# Mutating a minibinder against a Roadblock/LC7 domain protein

The target is a Roadblock/LC7 domain-containing protein from a Candidatus Bathyarchaeota archaeon.

Target sequence: MVLNKDEIEKRAKEIFNLNEKIRFVAFIIENKLVFYSMREGVKSYSPNNVDIEIGELRALIVTGIFEKLKEYFGEIEHFLTKFKKVNLFIIPFSKGILTMTTEPDYSIENLTKIKEVLNKI

Starting binder: MSERERAKAFIRELMGIARKMYEIYLANLASELESGEISREKYERRVRHGKAYYAAVERGFEALLQ

Predicted starting complex, target first:
Amino acid sequence: MVLNKDEIEKRAKEIFNLNEKIRFVAFIIENKLVFYSMREGVKSYSPNNVDIEIGELRALIVTGIFEKLKEYFGEIEHFLTKFKKVNLFIIPFSKGILTMTTEPDYSIENLTKIKEVLNKI
Amino acid sequence: MSERERAKAFIRELMGIARKMYEIYLANLASELESGEISREKYERRVRHGKAYYAAVERGFEALLQ
């Protein structure tokens, strides 16, 4: 499948529709940020959106340094950092990396549906 | 090689990977500025924030090597 912004935007809308607790999504394809969006009416807690500004670099570094462990432990399913106000996910998939933030009470069992959407890409 | 030395070599390898990712990030920002995808103000802001983030990552690795 040829990746383009229209396809990525469609999948981002699907992700937002899976659960109202999803706050933000961003796609990194071939090590480049190609799309990001906040849920309508949601704002970042960080001043000047600094958490969004560094998110691409953070995702690249985290996934890159753990790549060495895949030969021992198998494929990486996700990274999760839980804060009091937000969950931060980094989810590698076949075409790249999804980063997303959720409300803190979002359950990781909901990631099954997220990965089903990623498989369509 | 001792186990301690092996652990430090692995940490240095991870630092090298982090540096490579940082360099890709900067190269992508420069390309986006040149093509007009982002403004100079956004470019400068993202370079500044990326540099601060990378510096913190680097300090973390350096602490592990002590």

All structures and binding outcomes here are computer predictions, not measurements.

## The first helix and its partners on the second

Step 1 changes I to V at position 24 of the binder, and predicted affinity is about the same. Both side chains only graze target N31 from the first helix, so the deleted methyl group probably contributes little. The starting design remains the incumbent.

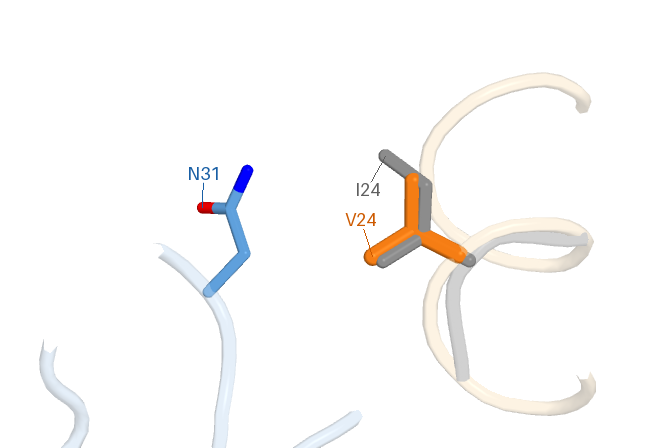
I to V at position 24 beside target N31, with the old side chain gray, the new one orange and target residues blue. These views use one predicted model apiece and draw its polar contacts as dashes; the text counts only contacts that most of the models share.

Step 2 combines A to K at position 18 with Y to F at position 53, for a large predicted loss. In the incumbent, A18 sits against target I61, while the binder's Y53, on the second helix, covers target I54, L57, R58 and I61. The variant cannot be placed reliably. A long, charged lysine may suit this nonpolar patch poorly, or the tyrosine hydroxyl may matter.

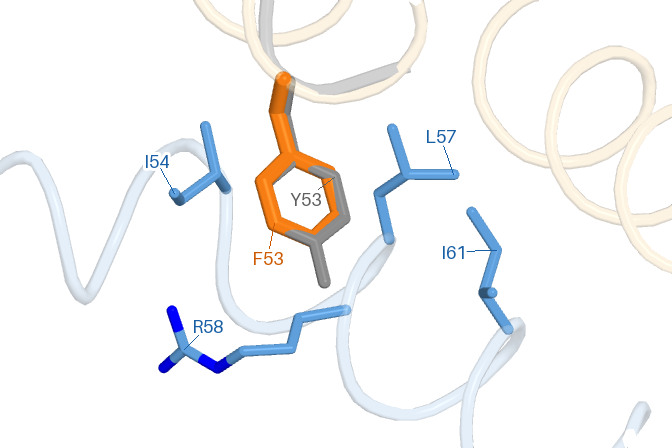
Y to F at position 53, with target I54, L57, R58 and I61.

Step 3 makes Y to L at position 25, R to V at position 45 and F to L at position 61. Predicted affinity is lower. The mutations remove a ring lying on target E56 and L57, a salt bridge to target E53 and a ring brushing target I65. Lost aromatic surface is a plausible cause, but the new binding mode is uncertain.

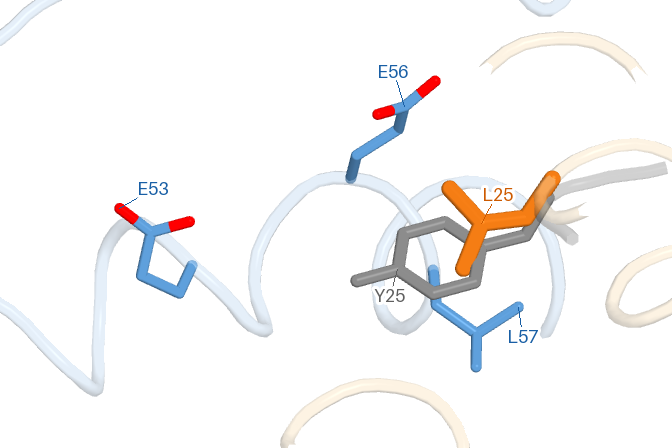
Y to L at position 25, with target E53, E56 and L57.

Step 4, Y to W at position 22 with H to F at position 49, leaves predicted affinity essentially unchanged. W22 still meets target L57, and F49 takes over the histidine's contacts with target V50 and E53. Each ring apparently does its predecessor's job, and neither is kept.

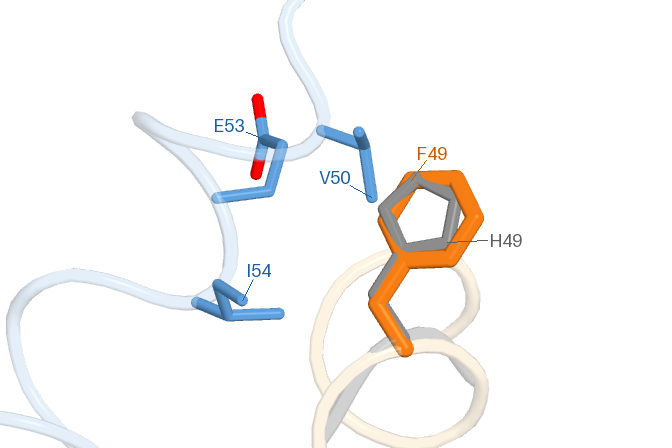
H to F at position 49, with target V50, E53 and I54.

Step 5 brings A to I at position 18, Y to R at position 22 and N to H at position 28, and the predicted loss is large. The original residues touch target I61, L57 and N31/K32, respectively. With no dependable model of the new complex, crowding at 18 and a charge beside the target's leucine are only candidate explanations.

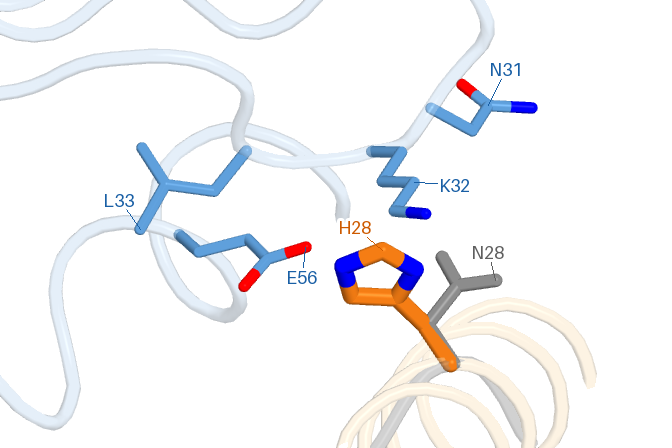
N to H at position 28, with the variant laid onto the earlier design's pose, near target N31, K32, L33 and E56.

Step 6 changes E to N at position 13, M to E at position 21 and Y to D at position 53. Predicted affinity is much lower, and the pose is unresolved. The binder gives up its salt bridge to target K68 and puts acids where M21 and Y53 covered a nonpolar strip including target L57, L60 and I61. Burying those charges would probably be costly.

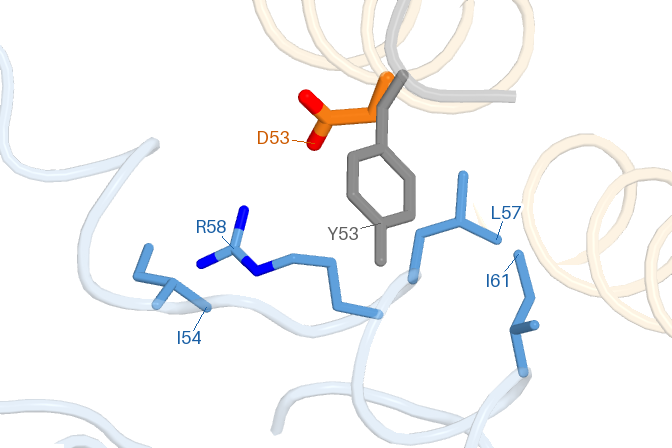
Y to D at position 53, with target I54, L57, R58 and I61.

## Around target N31, E53 and L60

Step 7 is N to E at position 28 alone, with no appreciable predicted change. The asparagine hydrogen-bonds to the backbone of target N31 and rests on K32, whereas the glutamate only skims them and forms no salt bridge. Binder I24 settles against N31, which may compensate. The incumbent stays.

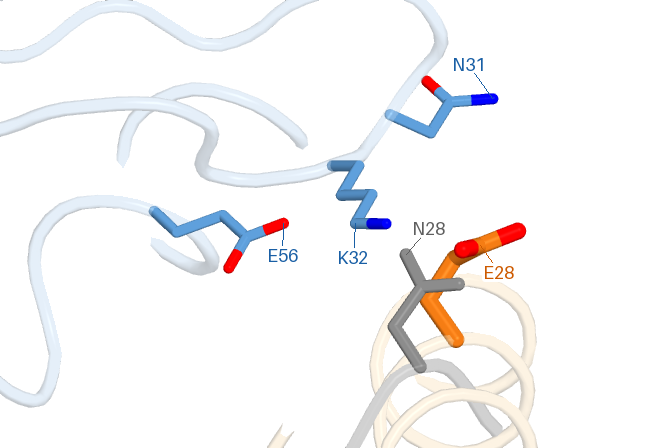
N to E at position 28, with target N31, K32 and E56.

Step 8 joins M to A at position 21, Y to F at position 25 and N to M at position 28. Predicted affinity holds level. A21 still reaches target L60 and I61, and F25 keeps the ring contacts with E56 and L57 without the tyrosine's hydrogen bond to the E53 backbone. M28 makes only glancing contact. The polar groups at 25 and 28 appear dispensable, but the variant is not adopted.

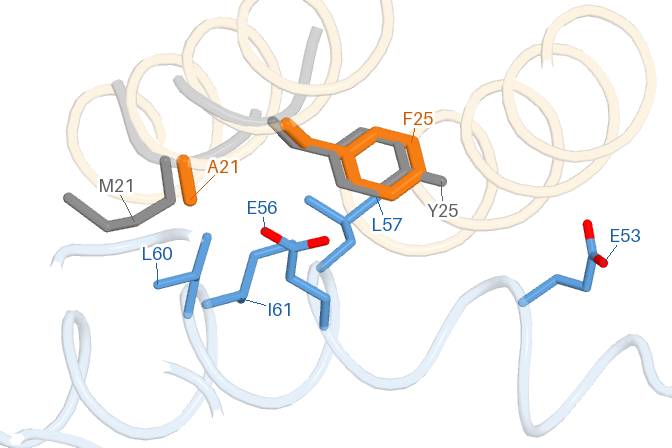
Y to F at position 25 and M to A at position 21, with target E53, E56, L57, L60 and I61.

Step 9, M to F at position 21, yields neither a predicted gain nor a loss. The ring retains target L60 and trades I61 for G64. This site seems to accept nonpolar side chains of very different sizes without rewarding bulk.

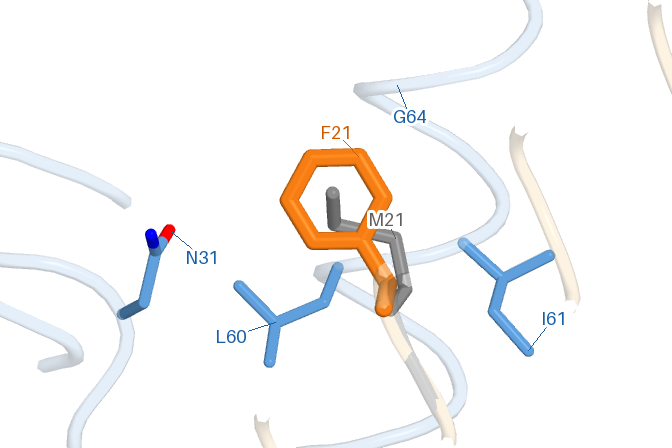
M to F at position 21, with target N31, L60, I61 and G64.

Step 10 pairs Y to K at position 25 with H to Q at position 49, giving a predicted loss. Flexible polar chains replace the rings over target E56/L57 and V50/E53, and no trustworthy pose emerges. Nearby target acids might seem to invite a lysine, but together with step 3, this suggests that position 25 prefers a flat aromatic face.

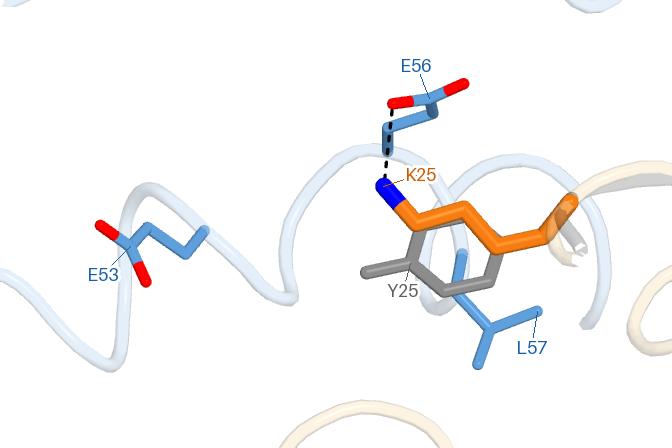
Y to K at position 25, with target E53, E56 and L57.

In step 11, H to R at position 49 and Y to D at position 53 lower predicted affinity. The old rings span the target helix from V50 to I61, and where their replacements sit is uncertain. Aspartate is probably too short and polar to cover target I54 and L57, though it is never tested alone.

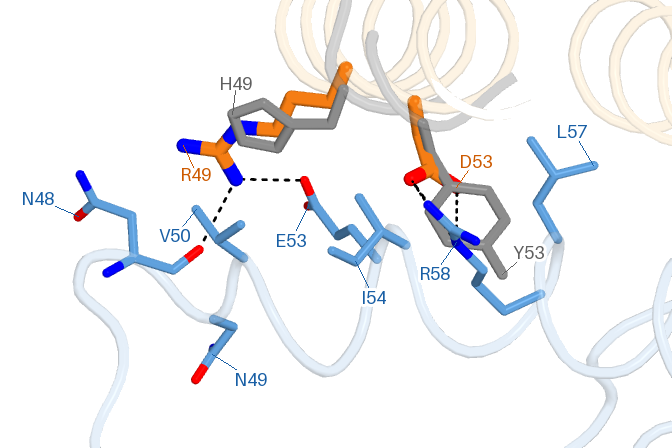
Y to D at position 53 and H to R at position 49, with target N48, N49, V50, E53, I54, L57 and R58.

## Near target K32, L57 and Y36

Step 12 introduces A to W at position 18 and E to W at position 32, at a large predicted loss. Binder E32 had lain against target K32, and A18 against I61; the variant has no reliable placement. Every enlargement at 18 has accompanied a large loss, hinting at tight space, although other mutations are always present.

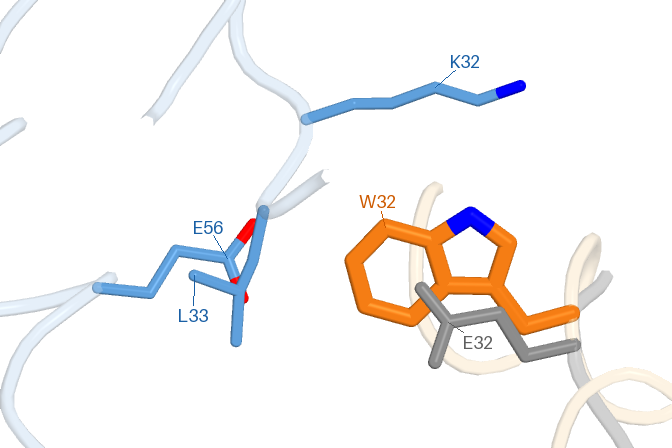
E to W at position 32, with target K32, L33 and E56.

Step 13 isolates Y to W at position 22, and predicted affinity is comparable to the incumbent's. As in step 4, the larger ring rests on target L57 and finds no new partner, so its extra surface seems to go unused.

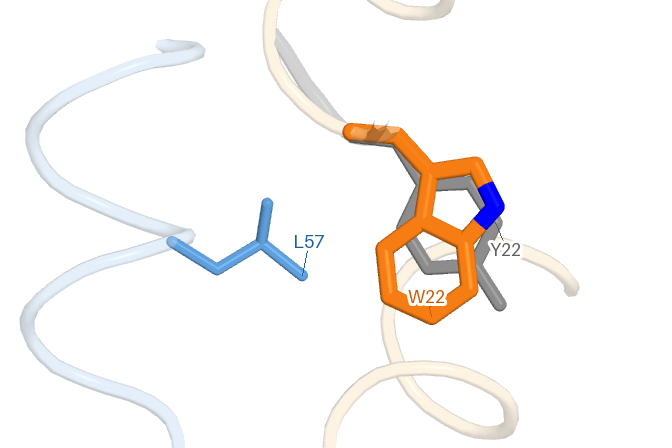
Y to W at position 22, with target L57.

Step 14 makes Y to F at position 25 and R to A at position 45, with little predicted difference. F25 preserves the contacts with target E56 and L57. A45 loses the salt bridge to target E53, but binder K42 forms one instead, which may explain the tolerance. The starting design is still the incumbent.

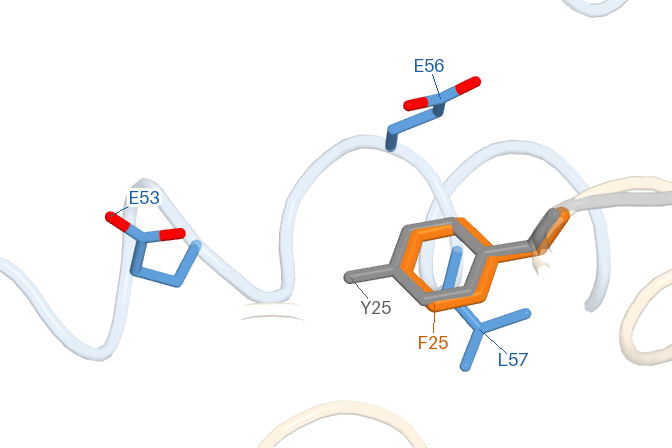
Y to F at position 25, with target E53, E56 and L57.

Step 15 combines L to F at position 14 and R to H at position 46. The result is a predicted loss. L14 had touched target I65, while R46 hydrogen-bonded to target Y36 and paired with E53. The new pose is doubtful: phenylalanine may crowd I65, or the shorter, mostly neutral histidine may fail to replace the arginine's charge.

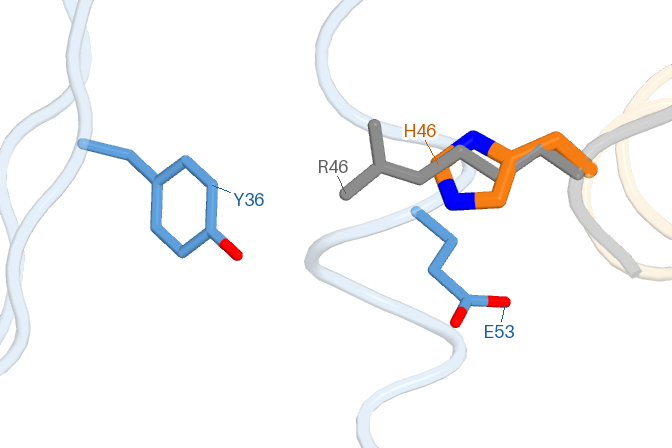
R to H at position 46, with target Y36 and E53.

## Along the target helix from E53 to K68

Step 16 changes I to V at position 17, Y to F at position 25 and N to V at position 28, and predicted affinity is higher. V17 keeps target G64 and I65 but leaves K68. F25 and V28 shed their hydrogen bonds to the target backbone while staying against E56/L57 and K32, respectively. Binder I24 gains contact with target N31, and A18 loses I61. Less polar surface to strip of water may help, but F25 also appears in neutral variants, and no single mutation can be credited. All three enter the new incumbent.

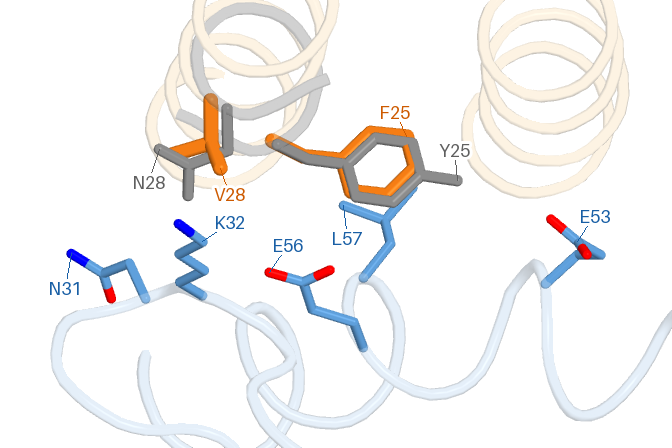
Y to F at position 25 and N to V at position 28, with target N31, K32, E53, E56 and L57.

Step 17, R to K at position 46, produces a predicted gain. In the incumbent, the arginine lies against target E53 and forms a salt bridge with it. The lysine instead hydrogen-bonds to the E53 backbone and pairs with target E56, while binder Y53 picks up target I61. Lysine's compact charged tip probably fits this acidic site better, and binder R45 remains available for E53. K46 is carried forward.

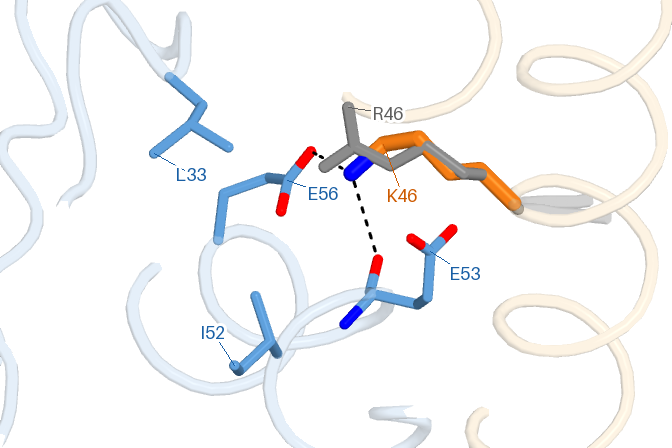
R to K at position 46, with target L33, I52, E53 and E56.

Step 18 makes L to A at position 14 and A to K at position 63, and predicted affinity is higher. A14 still touches target I65, and position 63 has no lasting target contact before or after. Contact with target I61 passes from binder Y53 to A18. A smaller residue at 14 may let the first helix seat better, but the contacts do not clearly explain the gain or separate the mutations. Both are kept.

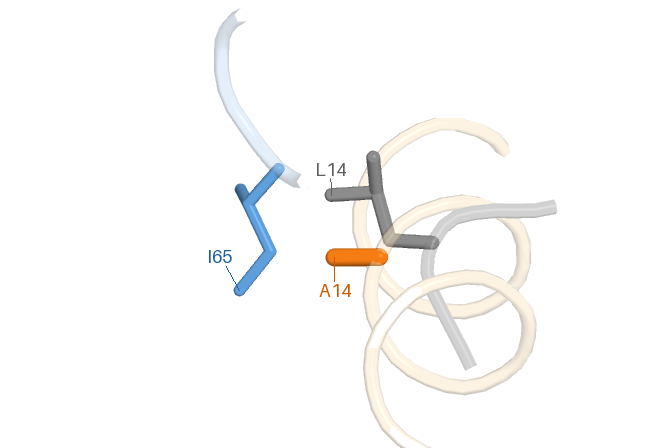
L to A at position 14, with target I65.

## The resulting interface

The best design is the one from step 18, carrying A14, V17, F25, V28, K46 and K63. Its predicted affinity is much higher than the starting design's, and its interface is modelled with confidence.

Final binder: MSERERAKAFIREAMGVARKMYEIFLAVLASELESGEISREKYERKVRHGKAYYAAVERGFEKLLQ

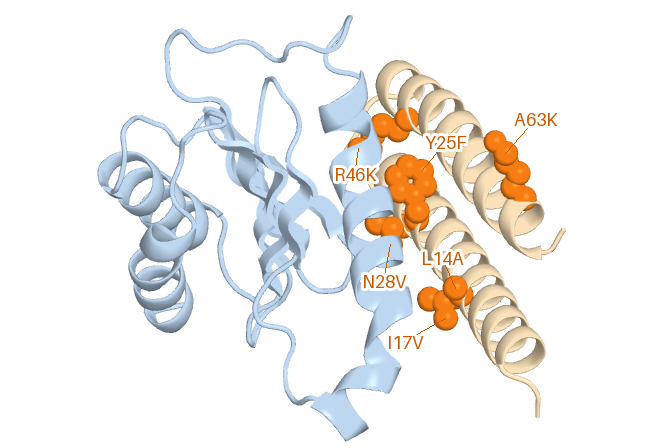
The final complex, with the target pale blue, the binder pale orange and side chains that differ from the start as orange spheres.

The predictions favor nonpolar coverage of the target helix bearing I54, L57, L60, I61, G64 and I65. Small residues at binder positions 14, 17 and 18 suit the stretch from target I61 to I65, while position 21 accepts alanine, methionine or phenylalanine. Rings at binder positions 22, 25 and 53 surround target L57, and one at 49 meets V50. Valine serves at 28, beside target N31 and K32.

Complementary charges border this surface. The clearest single improvement is lysine at binder position 46, reaching target E56 and the E53 backbone. Binder R45 pairs with target E53, though it appears replaceable, and binder E13 and E37 pair with target K68 and K32.

The predictions disfavor bulk at 14 or 18, charges at 21, 22, 25 or 53, and loss of the ring at 25 or the positive charge at 46. These cautions come from combined mutations with uncertain poses, so they are less secure than the preference for K46.